Interviewer: The target is large ribosomal subunit protein uL11, from the Terrabacteria group: MAKNKVTRVVKLQVRAGEASPATVGKDLGPLGINLMDFCRRYNAETEGRRGFVVPAEITVYEDRSFDLVTKMPTTASLLRHAAGLQAGSPRPGHQDAGSITREALREVARTKMPDLNTTDLAQAEKIIAGTARSMGLVIKD

The starting nanobody, numbered sequentially rather than by an antibody scheme, is: QLQLVESGGGLVQAGGSMRLSCAASRNIGLPEYGWHRQAPGKQRELVAKIMFVNPTYADSVKGRFTISRDNTKNTVYLQMNSLKVEDTAVYYCAAYPLRLGKEYWGQGTQVTVSS

Computed backbone of the complex, before any changes:
């Protein structure tokens, strides 16, 4: 077998279990990889995480084959679920932006802690709170 | 290796109440728990689930059952009110750690509702 050299590494956010040519074709079609094979492998791997946004890292090789690595769900998608939202507010900081309890925020922080550069839950909560505020969520007690 | 231990089942009269508990052996930030049940001769069905602090329920139990969690004890509860004979089943606790991509199940606890 000829050496299989990397030609591109592409990162893409995809809804778990919902990859299709319609949803990923614009971003992955130009790579020349087997798009249906990507969708099948991504959806199978992420079935247990449906409802979340699970980033994909695609390593494309010279022969148009690829490796797929799925990542931990994005903090934003975890926060949307913890707040009971489907989408964020178009006006950050307004009461229509949605809210998240401190209890729920703490659980998101606990879930993400292995990905954060801290072992202190209070610091993890501050990091996650920053993301929540940037999304327009109001943190409630 | 995550372990789930259910407790609180038993025999109860129709119209009565019962509270099930499920303790998780590890404090690893479990975003989602579920309660399922399996009646004799039937398929296992979802009863209730809680994602972080947000519950959802099967239609057959809405208004009668309440799922809740105490994250300081790594414990999830199912409060069952206005019990009916058709609620008789083995009740299973499940956890869905996002990092592992795998479901974890308890051993089950029998709930028997007599008329």
């Amino acid at each position: 077998m000829a050496k299989n050299k990397v030609t591109r590494v592409v990162k893409l956010q995809v809804r778990a279990g919902e990859a299709s040519p319609a949803t990923v074709g614009k971003d992955l079609g130009p790579l020349g990889i087997n798009l249906m094979d990507f969708c099948r492998r991504y959806n199978a791997e992420t079935e247990g995480r449906r409802g979340f946004v699970v980033p994909a890292e695609i390593t494309v090789y010279e022969d148009r084959s690829f490796d797929l690595v799925t990542k931990m769900p994005t903090t934003a998608s975890l926060l949307r679920h913890a707040a009971g939202l489907q989408a964020g507010s178009p006006r950050p900081g307004h009461q229509d932006a949605g809210s998240i309890t401190r209890e729920a925020l703490r659980e998101v922080a606990r879930t993400k802690m292995p990905d954060l550069n801290t072992t202190d839950l209070a610091q993890a909560e501050k990091i996650i709170a920053g993301t929540a505020r940037s999304m327009g969520l109001v943190i409630k007690d | 290796q995550l372990q789930l231990v259910e407790s609180g089942g038993g025999l109860v009269q129709a119209g009565g109440s019962m509270r099930l508990s499920c303790a998780a052996s590890r404090n690893i930030g479990l975003p989602e728990y579920g309660w399922h049940r399996q009646a004799p001769g039937k398929q296992r069905e979802l009863v209730a689930k809680i994602m972080f602090v947000n519950p959802t329920y099967a239609d057959s139990v809405k208004g009668r059952f309440t799922i809740s969690r105490d994250n300081t004890k790594n414990t999830v509860y199912l409060q069952m009110n206005s019990l009916k004979v058709e609620d008789t089943a083995v009740y299973y606790c499940a956890a869905y750690p996002l990092r592992l991509g795998k479901e974890y199940w308890g051993q089950g606890t029998q709930v028997t509702v007599s008329s």

Designer: The structures and the effects on binding are all predicted, not measured, and may be mistaken.

Interviewer: What does L98→Y do in the binder's CDR3?

Designer: It is predicted to diminish binding sharply. Leucine rests against the target's R49, F52 and P73, whereas the tyrosine variant has no reliable placement on the target. The larger ring and its hydroxyl may not fit this mostly nonpolar patch. The starting sequence remains the best design so far.

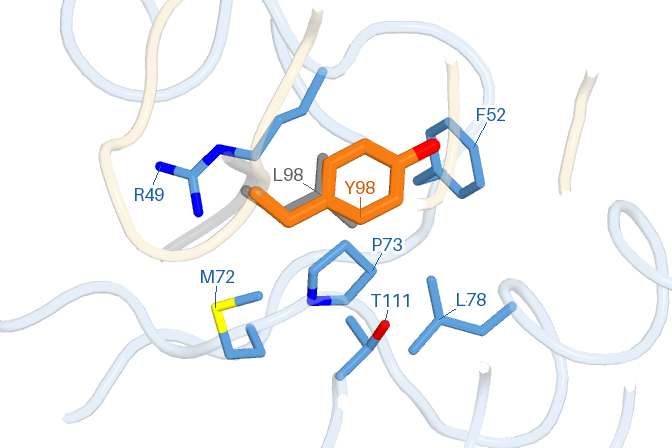
L98→Y, with the old side chain in gray, the new one in orange and target residues, including R49, F52 and P73, in blue. Only one of the repeated predictions is pictured each time, with dashes for its possible hydrogen bonds; a bond that most other predictions lack is treated as absent in the text.

Interviewer: What about G101→N, in the same loop?

Designer: That is predicted to boost binding. Glycine has no consistent partner, while asparagine reaches the target's E45, in a helix. Adding a side chain probably lets the loop use surface it previously missed. N101 is carried forward.

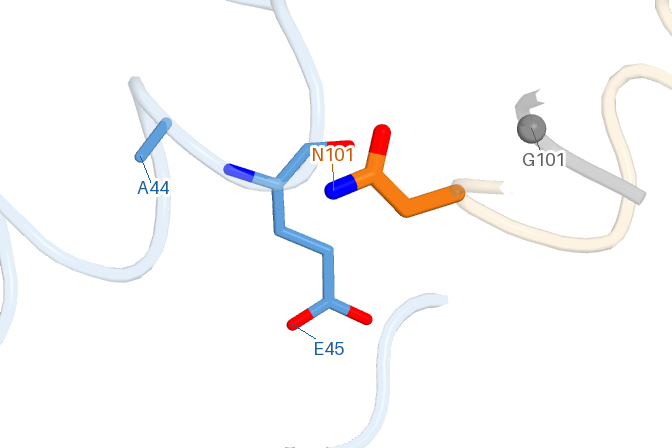
G101→N with target residues A44 and E45.

Interviewer: How does N54→S fare in CDR2?

Designer: Predicted binding diminishes, so N54 stays. Asparagine forms a hydrogen bond with the backbone of the target's H81, and serine makes no lasting contact. Serine can form hydrogen bonds too, but it is shorter and may be unable to span the gap.

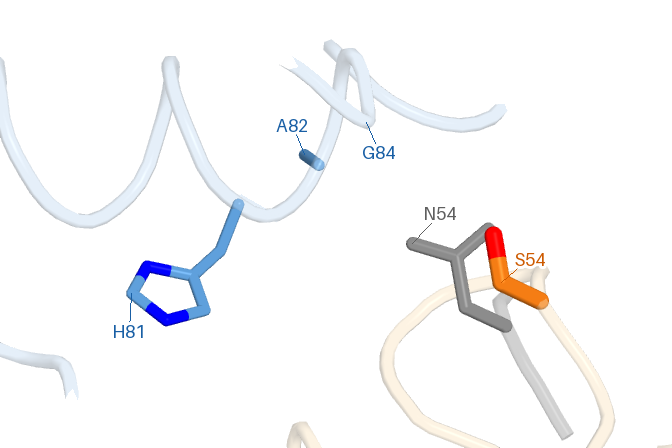
N54→S with target residues H81, A82 and G84.

Interviewer: And L100→T, back in CDR3?

Designer: This step is predicted to boost binding, and T100 joins N101 in the best design so far. Leucine has no stable contact, and threonine only grazes the target's R49, so the contacts explain little. A smaller, more polar side chain may suit a position where leucine finds nothing to bury itself against.

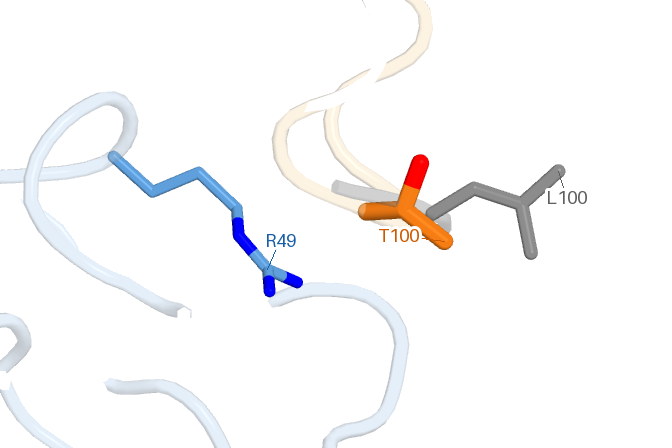
L100→T with target residue R49.

Interviewer: What happens next door with R99→Y?

Designer: It is predicted to diminish binding, and R99 is kept. Arginine lies against the target's M72 and P114, forms a salt bridge with D115 and uses its backbone to hydrogen-bond to R49. Tyrosine merely brushes R49 and M72, and the binder's G29 loses its backbone hydrogen bond to the target's T111. A neutral ring apparently cannot replace a long, flexible chain with a positive tip.

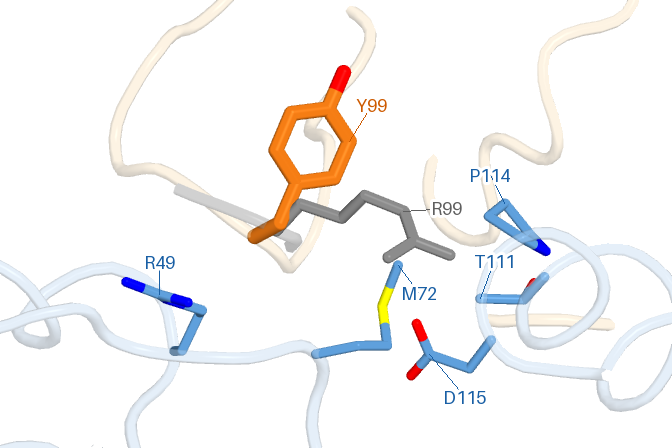
R99→Y with target residues R49, M72, T111, P114 and D115.

Interviewer: What does P31→N do in CDR1?

Designer: Binding is predicted to diminish greatly, so P31 remains. Proline sits against the target's T111, and with asparagine no dependable bound arrangement emerges. Proline offers a nonpolar ring and also restricts the backbone, so its removal may cost the loop both a contact and its shape.

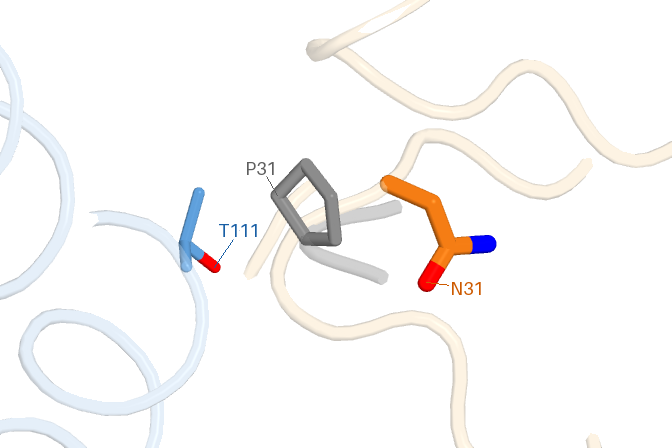
P31→N with target residue T111.

Interviewer: What if CDR3 gets its glycine back, with N101→G?

Designer: The reversal is predicted to diminish binding. In the best design so far, N101 touches the target's E45 and hydrogen-bonds to the backbone of A44, E45 and G48, where a helix gives way to a loop. Glycine only skims G48 and R49. Elsewhere, the binder's G29 and N54 lose their bonds to the target's T111 and H81, although the binder's R69 gains a salt bridge to E107. The amide seems a useful anchor, and N101 stays.

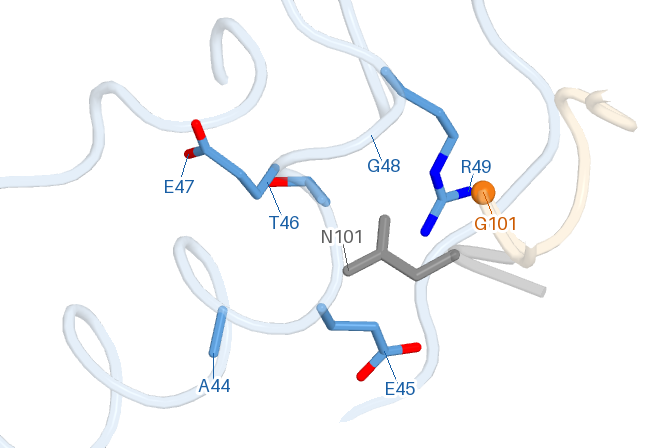
N101→G with target residues A44 through R49.

Interviewer: How about L30→I in CDR1?

Designer: It is predicted to boost binding, and I30 is carried forward. Both side chains make only glancing contact with the target's T111, but the binder's framework residue N71 now packs against the target's E107. Isoleucine branches closer to the backbone and might adjust how the loop sits, though the local contacts don't establish a cause.

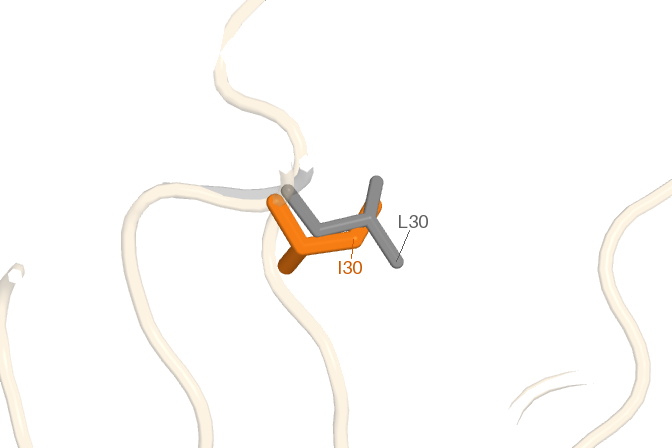
L30→I in close-up, with no target residue near enough to be drawn.

Interviewer: What comes of N101→D in CDR3?

Designer: Predicted binding diminishes, so asparagine is retained. Its hydrogen bonds to the backbone of the target's A44, E45 and G48 give way to faint contact with A44 and G48, even as the binder's F52 picks up the target's T111. Aspartate has nearly the same shape, but its charged side chain cannot donate hydrogen bonds to backbone carbonyls. Together with the glycine result, that suggests this position needs a donor.

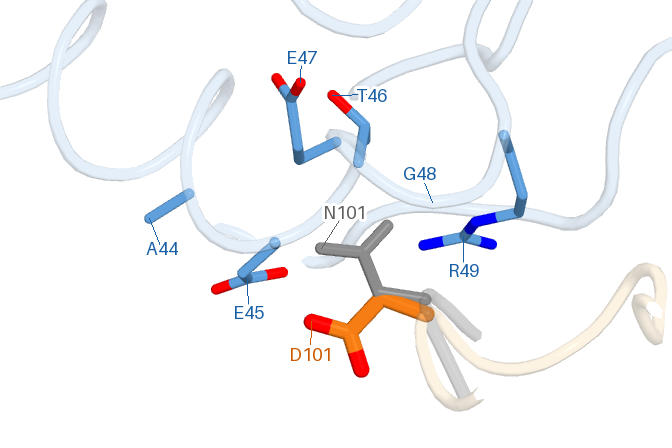
N101→D with target residues A44 through R49.

Interviewer: And M51→V in CDR2?

Designer: That substitution is predicted to diminish binding. Methionine presses against the target's F52, while valine scarcely reaches that ring or the target's H81. Both are hydrophobic, so methionine's length and flexibility are probably what matter. M51 stays.

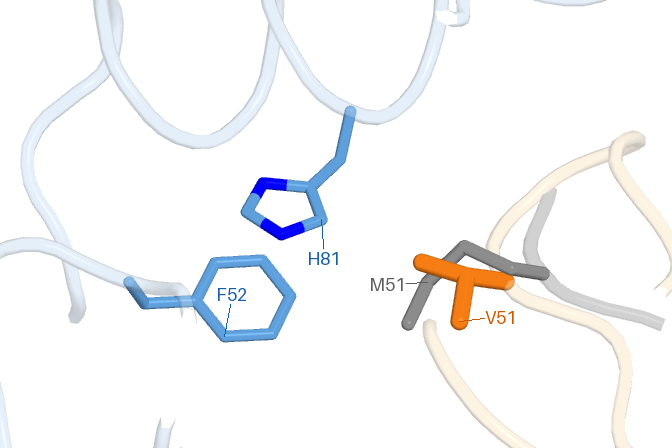
M51→V with target residues F52 and H81.

Interviewer: The binder has its own F52, in CDR2. What does F52→L do?

Designer: It is predicted to diminish binding, and phenylalanine is kept. The ring nestles among the target's helical residues L78, H81, A82, E107 and V108, and leucine retains all but H81. The binder's M51 takes up contact with H81, but its N54 loses the hydrogen bond to the backbone of A82. Leucine seems to have suitable chemistry while filling the site less completely.

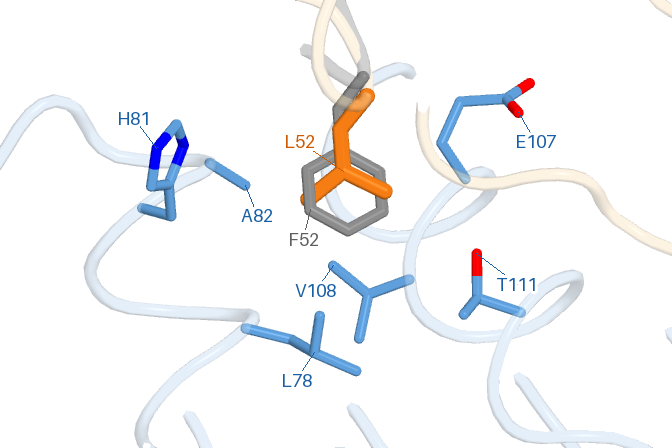
F52→L with target residues including L78, H81, A82, E107 and V108.

Interviewer: What is the effect of P31→Y in CDR1?

Designer: Predicted binding diminishes steeply. Tyrosine trades proline's contact with the target's T111 for a hydrogen bond to the backbone of G48 and packing against the target's F52. Other binder residues shift too: M51, F52 and L98 gain the target's H81, T111 and M72, respectively, while M51, N71 and L98 lose their packing against the target's F52, E107 and R49. New contacts need not mean a better fit. As with asparagine, the loop may miss proline's constraint, and P31 stays.

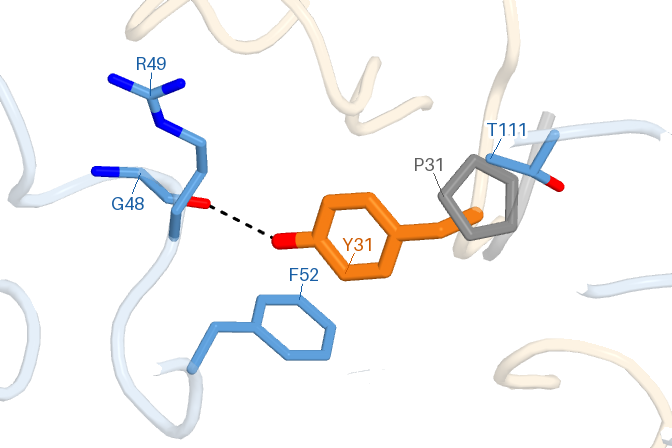
P31→Y with target residues G48, R49, F52 and T111.

Interviewer: How does the binder respond to F52→V in CDR2?

Designer: This step is predicted to diminish binding severely, and it is not kept. Phenylalanine bridges the target's L78, H81 and A82 on one side and E107 and V108 on the other, but the valine variant cannot be placed with confidence. The order of phenylalanine, then leucine, then valine suggests that this site depends on hydrophobic bulk.

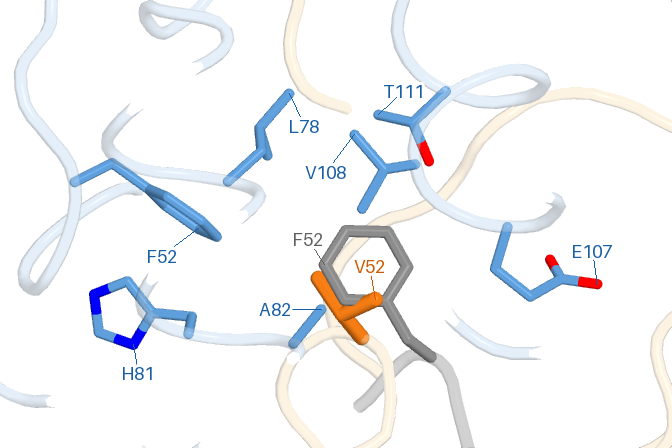
F52→V with target residues including L78, H81, A82, E107 and V108.

Interviewer: What does R99→Y do in CDR3 now that the binder carries I30?

Designer: Here it is predicted to diminish binding by a wide margin. Arginine has its earlier contacts, including the salt bridge to the target's D115, plus a hydrogen bond to the backbone of T111. Tyrosine keeps only a light touch on M72. The binder's L98 gains the target's M72 and T111 but loses its backbone hydrogen bond to R49, and the binder's N71 no longer packs against E107. Arginine may have more to lose in this setting, and it stays.

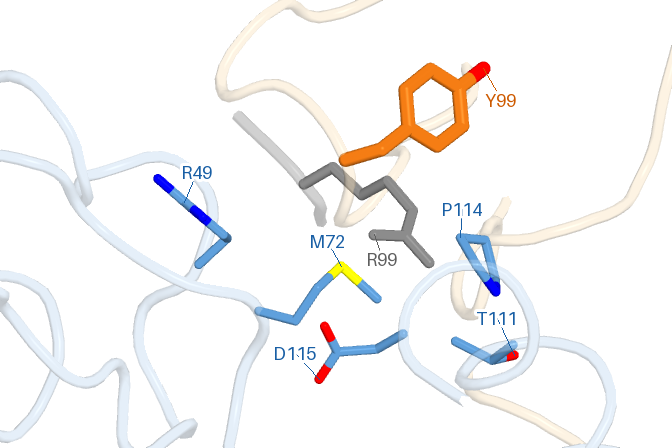
R99→Y with target residues R49, M72, T111, P114 and D115.

Interviewer: And T100→D beside it?

Designer: Binding is predicted to diminish strongly, so T100 remains. Both residues just graze the target's R49, and aspartate forms no salt bridge with it. The binder's R99 loses its bond to the backbone of the target's T111, and its L98 and N71 lose packing against R49 and E107. In exchange, the binder's F52 and L98 reach T111, and L98 also meets M72. Position 100's own contacts don't explain the drop, but a negative charge may disturb the loop around R99.

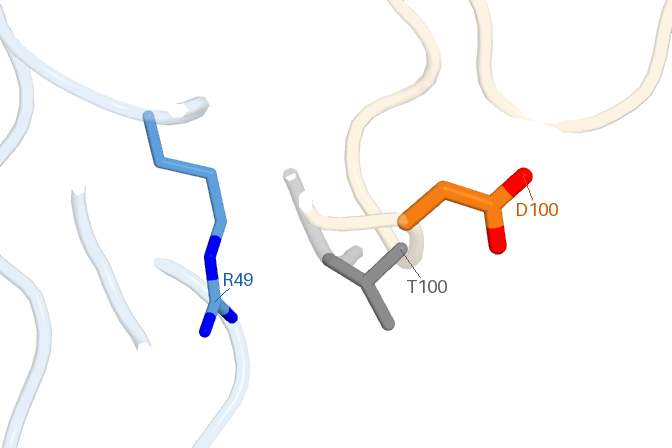
T100→D with target residue R49.

Interviewer: Which design is best overall?

Designer: The one carrying L30→I/L100→T/G101→N. Together these substitutions are predicted to boost binding greatly over the start, with moderate confidence in the modelled interface. Its sequence is: QLQLVESGGGLVQAGGSMRLSCAASRNIGIPEYGWHRQAPGKQRELVAKIMFVNPTYADSVKGRFTISRDNTKNTVYLQMNSLKVEDTAVYYCAAYPLRTNKEYWGQGTQVTVSS

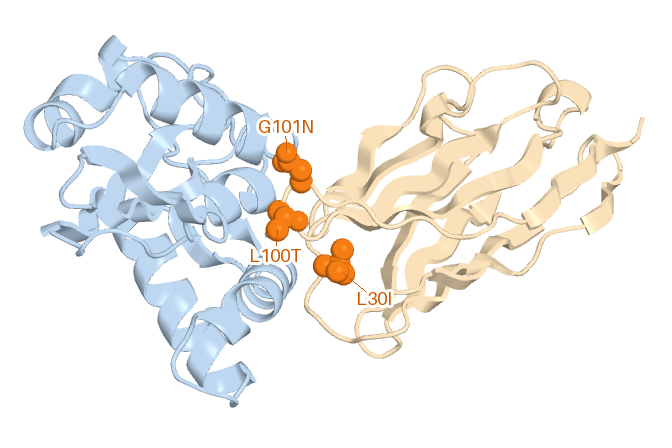
The whole final complex, with the target in pale blue, the binder in pale orange and the side chains that differ from the start as orange spheres.

Interviewer: What does this target want from a binder?

Designer: In CDR2, the predictions favor a large aromatic side chain at 52 against the target's helices, a long hydrophobic one at 51 to reach the target's F52, and asparagine at 54 to bond with the backbone of the target's H81 and A82. In CDR3, they favor leucine at 98 on the target's R49, F52 and P73, arginine at 99 to pair with D115, and a neutral hydrogen-bond donor at 101 for the backbone of A44, E45 and G48.

Proline is preferred at binder position 31, against the target's T111, as are isoleucine at 30 and threonine at 100 despite their slight contact. The binder's G29, V53 and N71 also meet the target, though no substitution tests them. The predictions argue against shortening the side chains at 51, 52 or 54, putting tyrosine at 98 or 99, replacing the proline at 31, or placing aspartate at 100 or 101.